# Tuning a minibinder against a Streptomyces FlgD Ig-like domain

The target is a FlgD Ig-like domain-containing protein from Streptomyces, and the sequence used here may be just one domain of it. Its binding site spans several strands and the loops beside them, mixing hydrophobic surface with charged side chains.

Target sequence: MALDTRNDYEPDEKPSFRMRATNTSSTHCKADFGPKAAVLTIQNDSAEVVWSSKDCPRPGQDLVLNVPAKSAISHTVEWDRTRSEPKCATPPAGRVPAGTYLVELRFPGEPVKPQSFVLKKG

Starting design, an 88-residue minibinder: SELGQAHNLAELLLLILKKVKKAQDEGKKPDLASTKWFIAMAKEALSKMSNEKAMNMVSRLIKIGERVYSRGGATKKDIEEVEKITAE

Predicted complex (target, then binder):
Amino acid sequence: MALDTRNDYEPDEKPSFRMRATNTSSTHCKADFGPKAAVLTIQNDSAEVVWSSKDCPRPGQDLVLNVPAKSAISHTVEWDRTRSEPKCATPPAGRVPAGTYLVELRFPGEPVKPQSFVLKKG
Amino acid sequence: SELGQAHNLAELLLLILKKVKKAQDEGKKPDLASTKWFIAMAKEALSKMSNEKAMNMVSRLIKIGERVYSRGGATKKDIEEVEKITAE
């Protein structure tokens, strides 16, 4: 499992996080890209969590996909730069400020995958 | 560029260590999984570098990461050392 994102984003761009599952075996397998199985968490440069994919997943967002033998598939999550709160609590309004952010992908049985990115000033 | 890559790695480690330190400051056991991944990724990057300044920067980042991982936590000094590298 790999996590890709751009180094920086302009104010009018949504950050995107591409998750890639590679099947090196001779049999097909399944990858769960659902928001609670492949958990993305974003923190600001003060180590405060601003958003997580598990906080308020929309119904029907479960996404178990087949990965053919000796192949790879990907799934991309876009973030609208707004905060989230656990259990769908109401978050602070507005977009997060410009600055440097840490995104981490947590997936069961895989190493945590950290990446950094910059939200440029408007 | 290799210098740009070294700066990106420094910024990433800075964010990781701030997360580790915040957990410690809150009385929680820090999660070192991203630190472990960083060490492996930075060593891979270093093995492909030829620029002397970039190699020096990444080597120093690896040493800091390994020290943090071995100790089981980050100190203010560790964070300050990484901050100096980001400014280079």

The binder faced the site mainly with its first two helices. Each candidate carried one mutation and was compared with the parent, the best design up to that point. All structures and effects on binding described here came from computer prediction, not from experiments.

## 1. Lys19Asn

Lys19Asn underperformed the parent in silico by a wide margin. In the parent, this helix 1 lysine lay against the target's Gln43 and made a salt bridge with its Glu104, despite the like charge of the target's Arg106 nearby. The candidate had no reliable pose, perhaps because a short, neutral asparagine could not replace that ion pair.

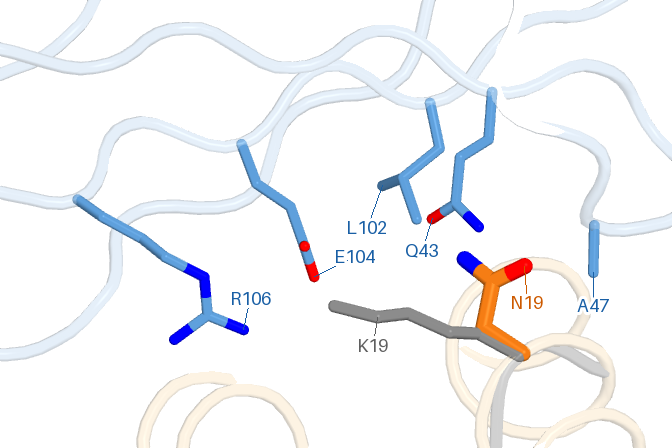
Lys19Asn laid onto the parent's pose near the target's Gln43, Glu104 and Arg106, with the old side chain gray, the new one orange and target residues blue. The close-ups each come from a single predicted structure, whose polar contacts are dashed; the text goes by what most predictions agree on, which may be fewer bonds.

## 2. Ser34Arg

With Ser34Arg, the candidate underperformed heavily in silico. Ser34, on helix 2, had hydrogen-bonded to the target's Glu104 while resting against its Pro114. Arginine can pair with glutamate, but no convincing complex emerged, suggesting too little room for so long a side chain.

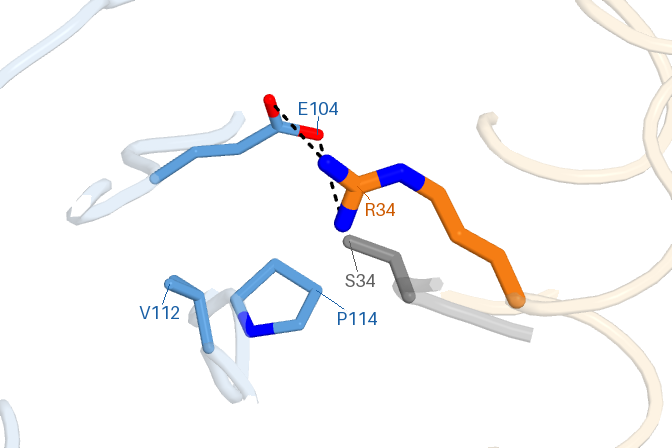
Ser34Arg beside the target's Glu104, Val112 and Pro114.

## 3. Lys19Tyr

Lys19Tyr fell far below the parent in silico. Tyrosine can donate a hydrogen bond, but it lacks the positive charge that lysine had offered the target's Glu104. That loss may explain why the binder could not be placed with confidence.

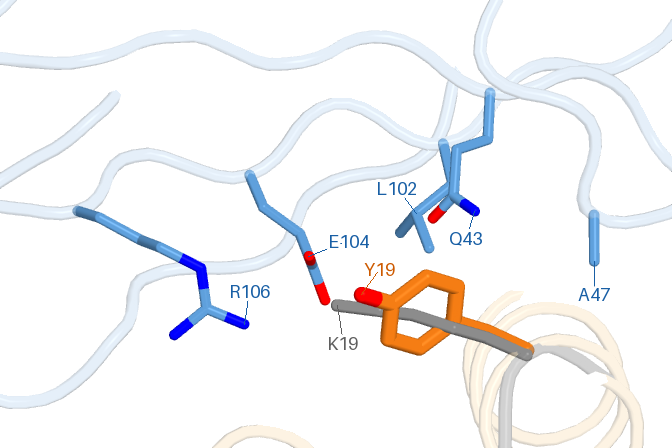
Lys19Tyr laid onto the parent's pose near the target's Gln43, Glu104 and Arg106.

## 4. Leu15Arg

The Leu15Arg candidate underperformed badly in silico. Leu15, on helix 1, had nestled among the target's Asp45, Thr100, Leu102 and Ser116. Arginine left the pose uncertain, probably because burying a long, charged group there cost more than the nearby aspartate could repay.

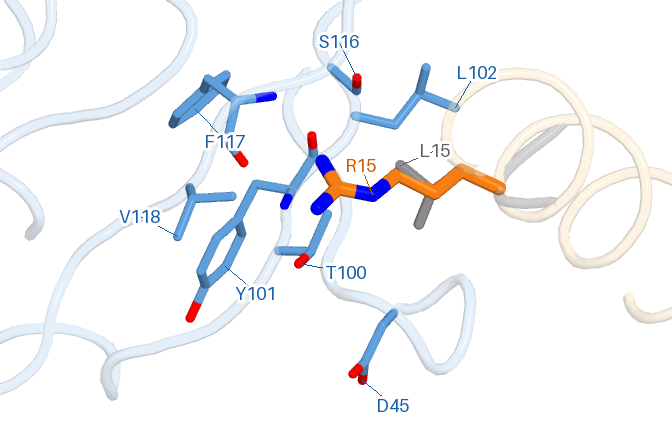
Leu15Arg laid onto the parent's pose among the target's Asp45, Thr100, Leu102 and Ser116.

## 5. Ser34Asn

Changing Ser34 to asparagine produced a large drop in silico. Serine's hydrogen bond to the target's Glu104 gave way to an unsettled pose. Asparagine can also donate such a bond, so its extra bulk or different geometry seemed the likelier problem.

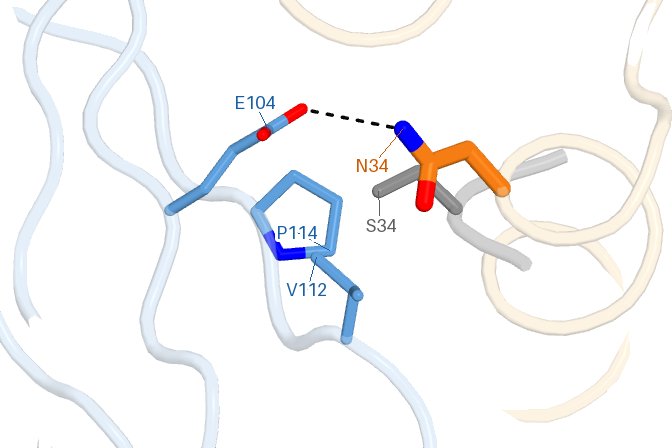
Ser34Asn with the target's Glu104, Val112 and Pro114.

## 6. Leu12Gln

Leu12Gln underperformed sharply in silico. The helix 1 leucine had covered the target's strand at Pro114, Gln115 and Ser116. With glutamine there was no dependable pose, plausibly because a polar amide was a poor substitute for leucine's close hydrophobic fit.

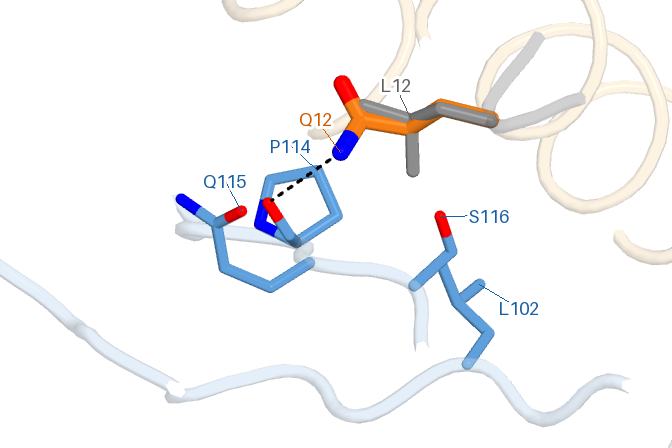
Leu12Gln next to the target's Pro114, Gln115 and Ser116.

## 7. Lys18Pro

In silico, Lys18Pro trailed the parent by a long way. Lys18 had made a hydrogen bond to the backbone of the target's Asp45, and the candidate lacked a trustworthy pose. Proline both removes that donor and tends to disrupt helices, so the damage may have reached beyond this contact into helix 1 itself.

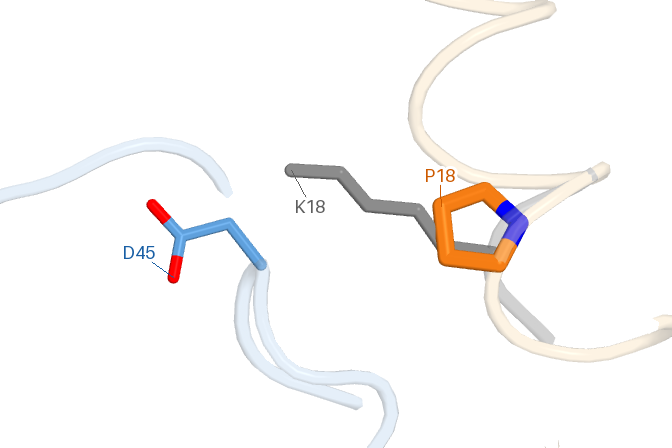
Lys18Pro laid onto the parent's pose by the target's Asp45.

## 8. Lys22His

Lys22His roughly matched the parent in silico and was not kept. Both side chains leaned on Ala47 in a target loop, so this helix 1 position apparently did not depend on lysine's length or full charge.

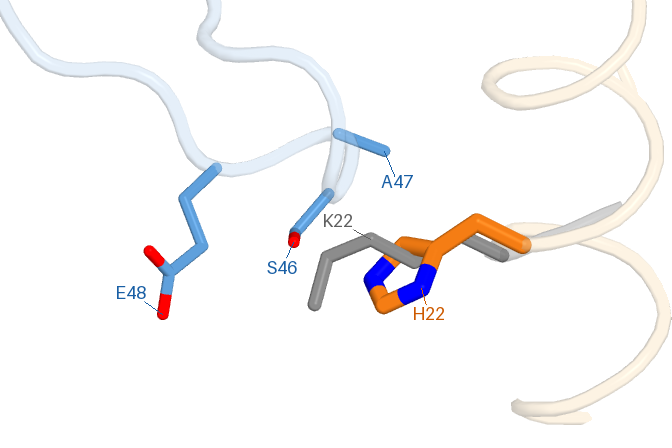
Lys22His beside the target's Ser46, Ala47 and Glu48.

## 9. Asp31Asn

Asp31Asn made little difference in silico, and the parent stayed. Asp31, in a binder loop, had formed a salt bridge with the target's Arg106, whereas asparagine made no lasting contact. The bridge seemed dispensable, as solvent-exposed ion pairs often are.

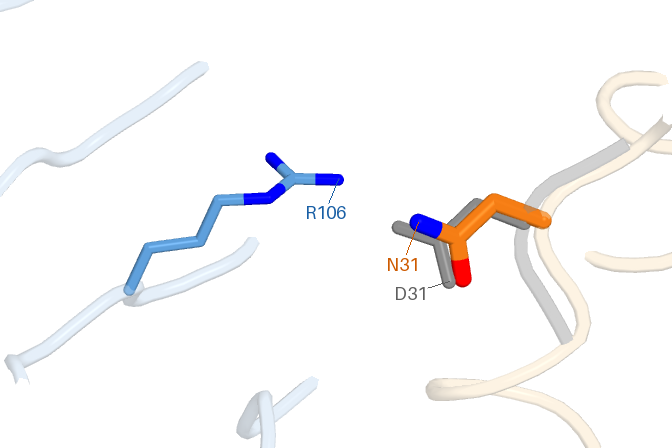
Asp31Asn near the target's Arg106.

## 10. Lys19Leu

The candidate carrying Lys19Leu underperformed severely in silico. Leucine can mimic the hydrocarbon stem of lysine but offers nothing to the carboxylate of the target's Glu104. No firm pose was found, suggesting that packing alone was insufficient here.

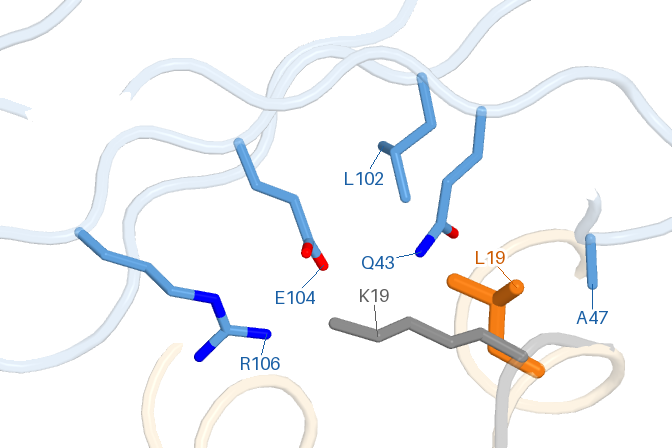
Lys19Leu among the target's Gln43, Leu102, Glu104 and Arg106.

## 11. Ser34Met

Ser34Met came in far behind the parent in silico, and its placement was unreliable. Methionine might have suited the target's Pro114, but it could not reproduce serine's hydrogen bond to the target's Glu104. Like arginine and asparagine, it was also larger than serine, consistent with a cramped position.

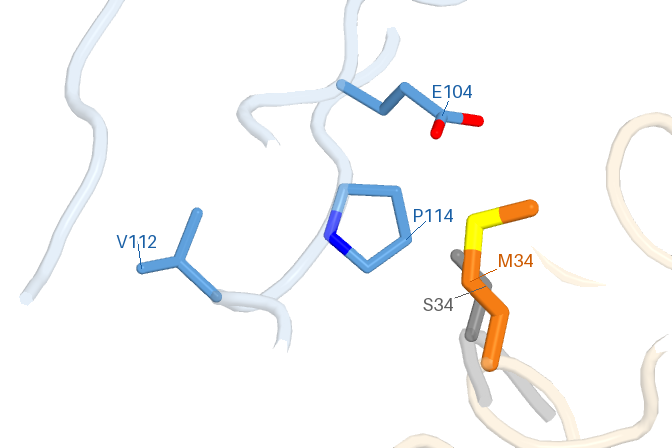
Ser34Met facing the target's Glu104, Val112 and Pro114.

## 12. Glu11Ala

Glu11Ala outperformed the parent in silico and became the new parent. Glu11, on helix 1, had only grazed the target's Thr100, and alanine made no persistent contact. Elsewhere, the binder's Asn8 gained a hydrogen bond to the target's Asn7. Removing a charge with little to do, or adding helix-friendly alanine, may have helped the helix settle, though the contacts did not establish the cause.

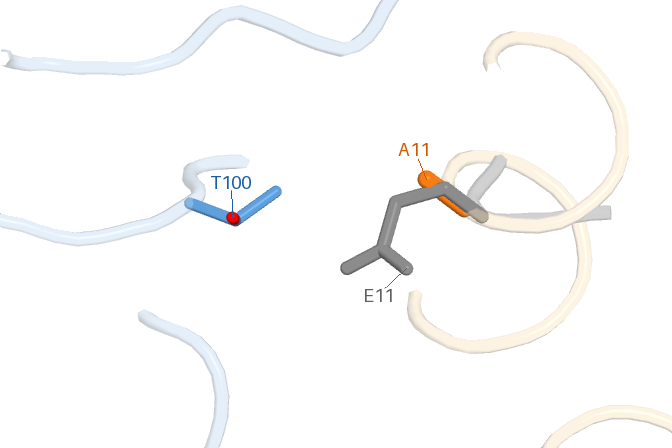
Glu11Ala near the target's Thr100.

## 13. Lys19Phe

Lys19Phe greatly underperformed the new parent in silico. An aromatic ring replaced the salt bridge partner of the target's Glu104, and the pose again became uncertain. Asparagine, tyrosine, leucine and phenylalanine differ widely in shape and polarity, so their shared lack of positive charge was the simplest explanation.

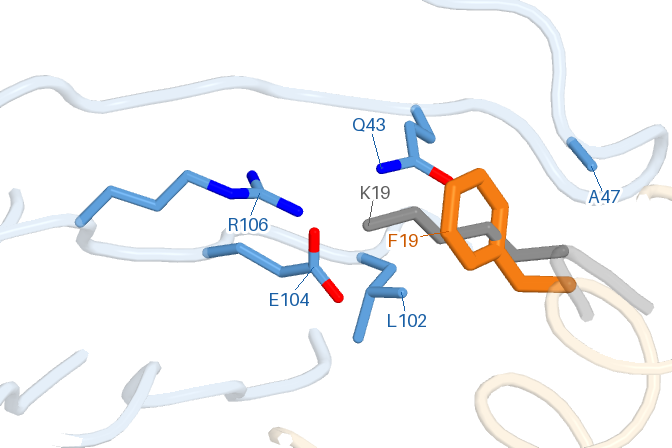
Lys19Phe close to the target's Gln43, Glu104 and Arg106.

## 14. Ala33Tyr

With Ala33Tyr, the design underperformed by a large margin in silico. Both the helix 2 alanine and its replacement touched the target's Val112, so the contacts did not explain the drop. The large ring may have been awkward to accommodate.

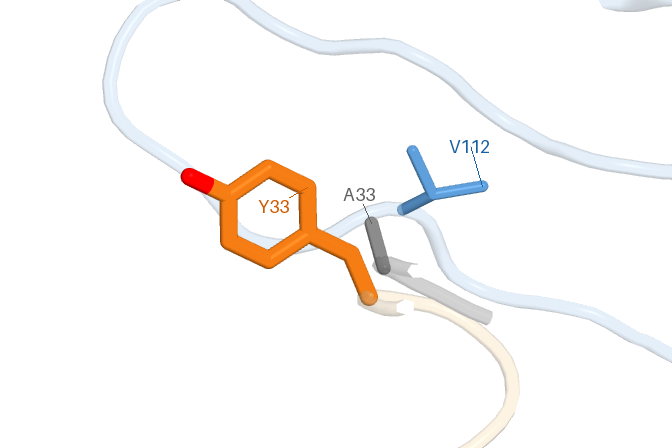
Ala33Tyr beside the target's Val112.

## 15. Leu12Trp

Leu12Trp ended up far below the parent in silico. Leucine's fit along the target's Pro114, Gln115 and Ser116 was replaced by no clear binding mode. Tryptophan is largely hydrophobic too, so size and shape probably mattered as well as polarity.

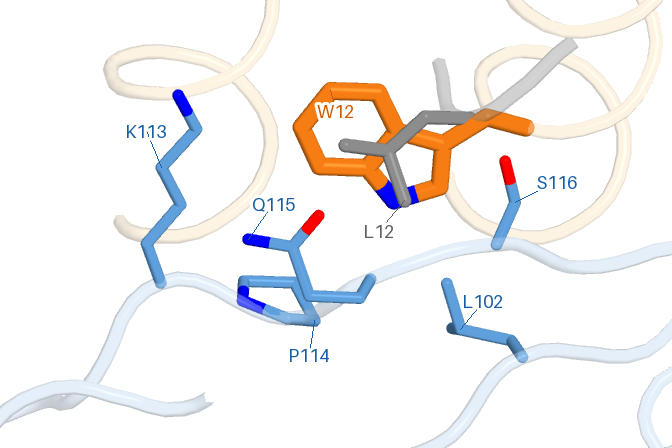
Leu12Trp alongside the target's Pro114, Gln115 and Ser116.

## 16. Trp37Ser

The Trp37Ser candidate outperformed the parent in silico and took its place, keeping Glu11Ala. On helix 2, tryptophan had spread over the target's Pro111, Lys113 and Pro114. Serine retained the Pro114 contact and hydrogen-bonded to the backbone of the target's Val112, while the binder's Met41 now reached Pro114 too. Removing the bulky ring may have let the helix sit more snugly.

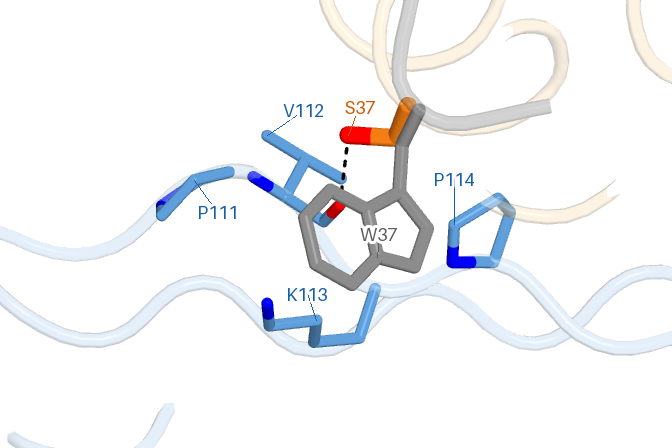
Trp37Ser with the target's Pro111, Val112, Lys113 and Pro114.

## 17. Ser37Asp

Ser37Asp underperformed in silico. Aspartate touched the target's Val112, Lys113 and Pro114 and made a salt bridge with that lysine. However, serine's backbone hydrogen bond disappeared, as did the packing of the binder's Met41 against Pro114. The new ion pair apparently could not offset those changes and the cost of placing a charge beside nonpolar residues.

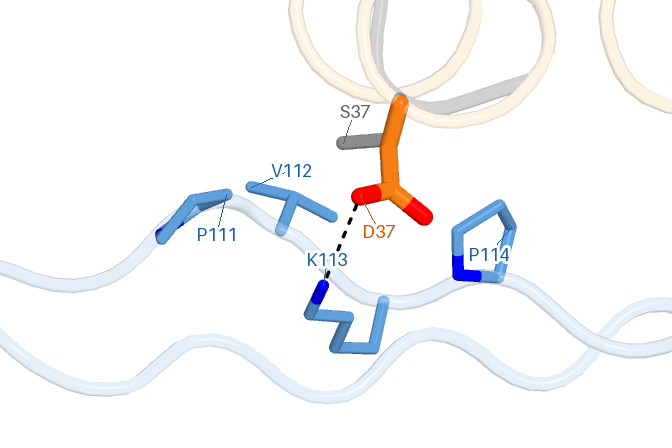
Ser37Asp next to the target's Val112, Lys113 and Pro114.

## 18. Ser37Ile

Ser37Ile ran about level with the parent in silico, so serine stayed. Isoleucine traded the backbone hydrogen bond for packing across the target's Pro111, Val112 and Pro114, and the binder's Ala33 lost touch with Val112. The hydrogen bond therefore seemed optional, with an uncharged side chain smaller than tryptophan being what the two designs shared.

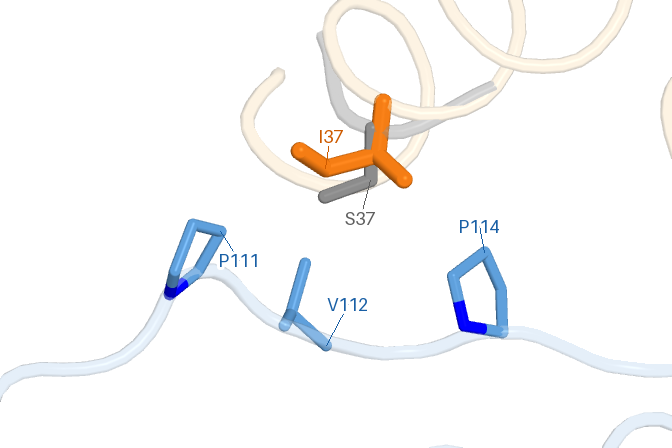
Ser37Ile by the target's Pro111, Val112 and Pro114.

## 19. Leu12Asn

Leu12Asn underperformed the parent in silico and was dropped. Asparagine exchanged leucine's packing along the strand for a hydrogen bond to the backbone of the target's Pro114. The binder's Leu15 also gained a backbone hydrogen bond with the target's Gln43, and the binder's Ser37 settled against the target's Val112. These gains apparently did not replace leucine's fit. The drop was milder than with glutamine or tryptophan, although those had different parents.

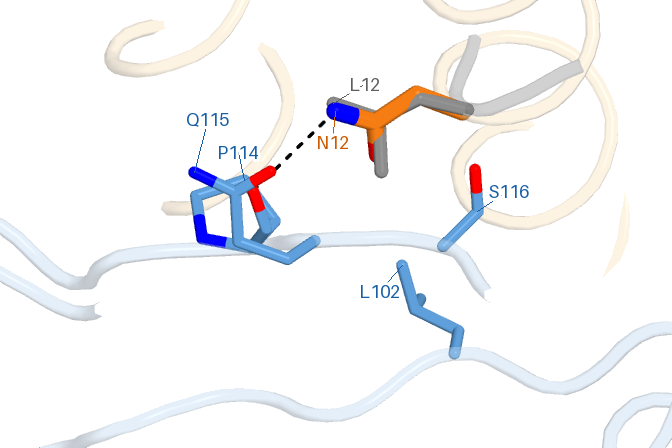
Leu12Asn near the target's Pro114, Gln115 and Ser116.

## The resulting design

The best design was candidate 16, combining Glu11Ala and Trp37Ser. It far outperformed the starting design in silico, and its interface was predicted with confidence.

Final sequence: SELGQAHNLAALLLLILKKVKKAQDEGKKPDLASTKSFIAMAKEALSKMSNEKAMNMVSRLIKIGERVYSRGGATKKDIEEVEKITAE

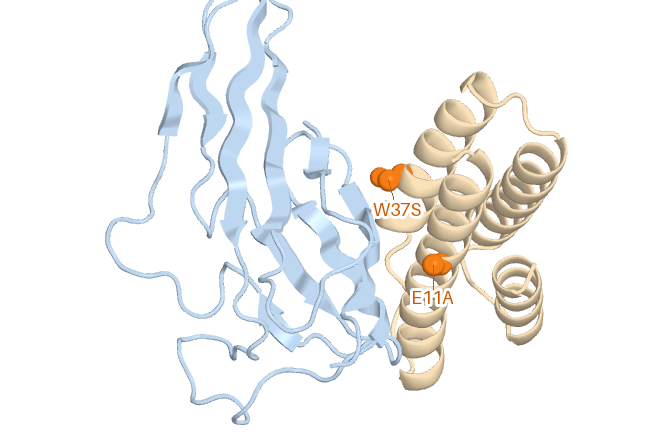
The whole final complex, with the target pale blue, the binder pale orange and the side chains that differ from the start shown as orange spheres.

## What this target wants from a binder

The predictions favored a hydrophobic core on helix 1, with the binder's Leu12 along the target's Pro114 to Ser116 and its Leu15 against the target's Thr100, Tyr101 and Leu102. Polar or oversized replacements at position 12 fared worse, as did arginine at 15. The binder's Ile16 and Met41 also covered the target's Pro114, but neither was tested.

The target's Glu104 appeared to be the main polar anchor. The predictions favored a positively charged lysine at binder position 19 and a small serine at 34 to meet it, with every replacement costly.

Around that core, the predictions favored alanine over glutamate at binder position 11, alanine over tyrosine at 33, and serine or isoleucine over tryptophan or aspartate at 37. Binder positions 22 and 31 each tolerated the substitution tried. The changes to avoid were proline at 18, extra bulk at 33 or 34, and trading well-fitted packing for a new polar contact.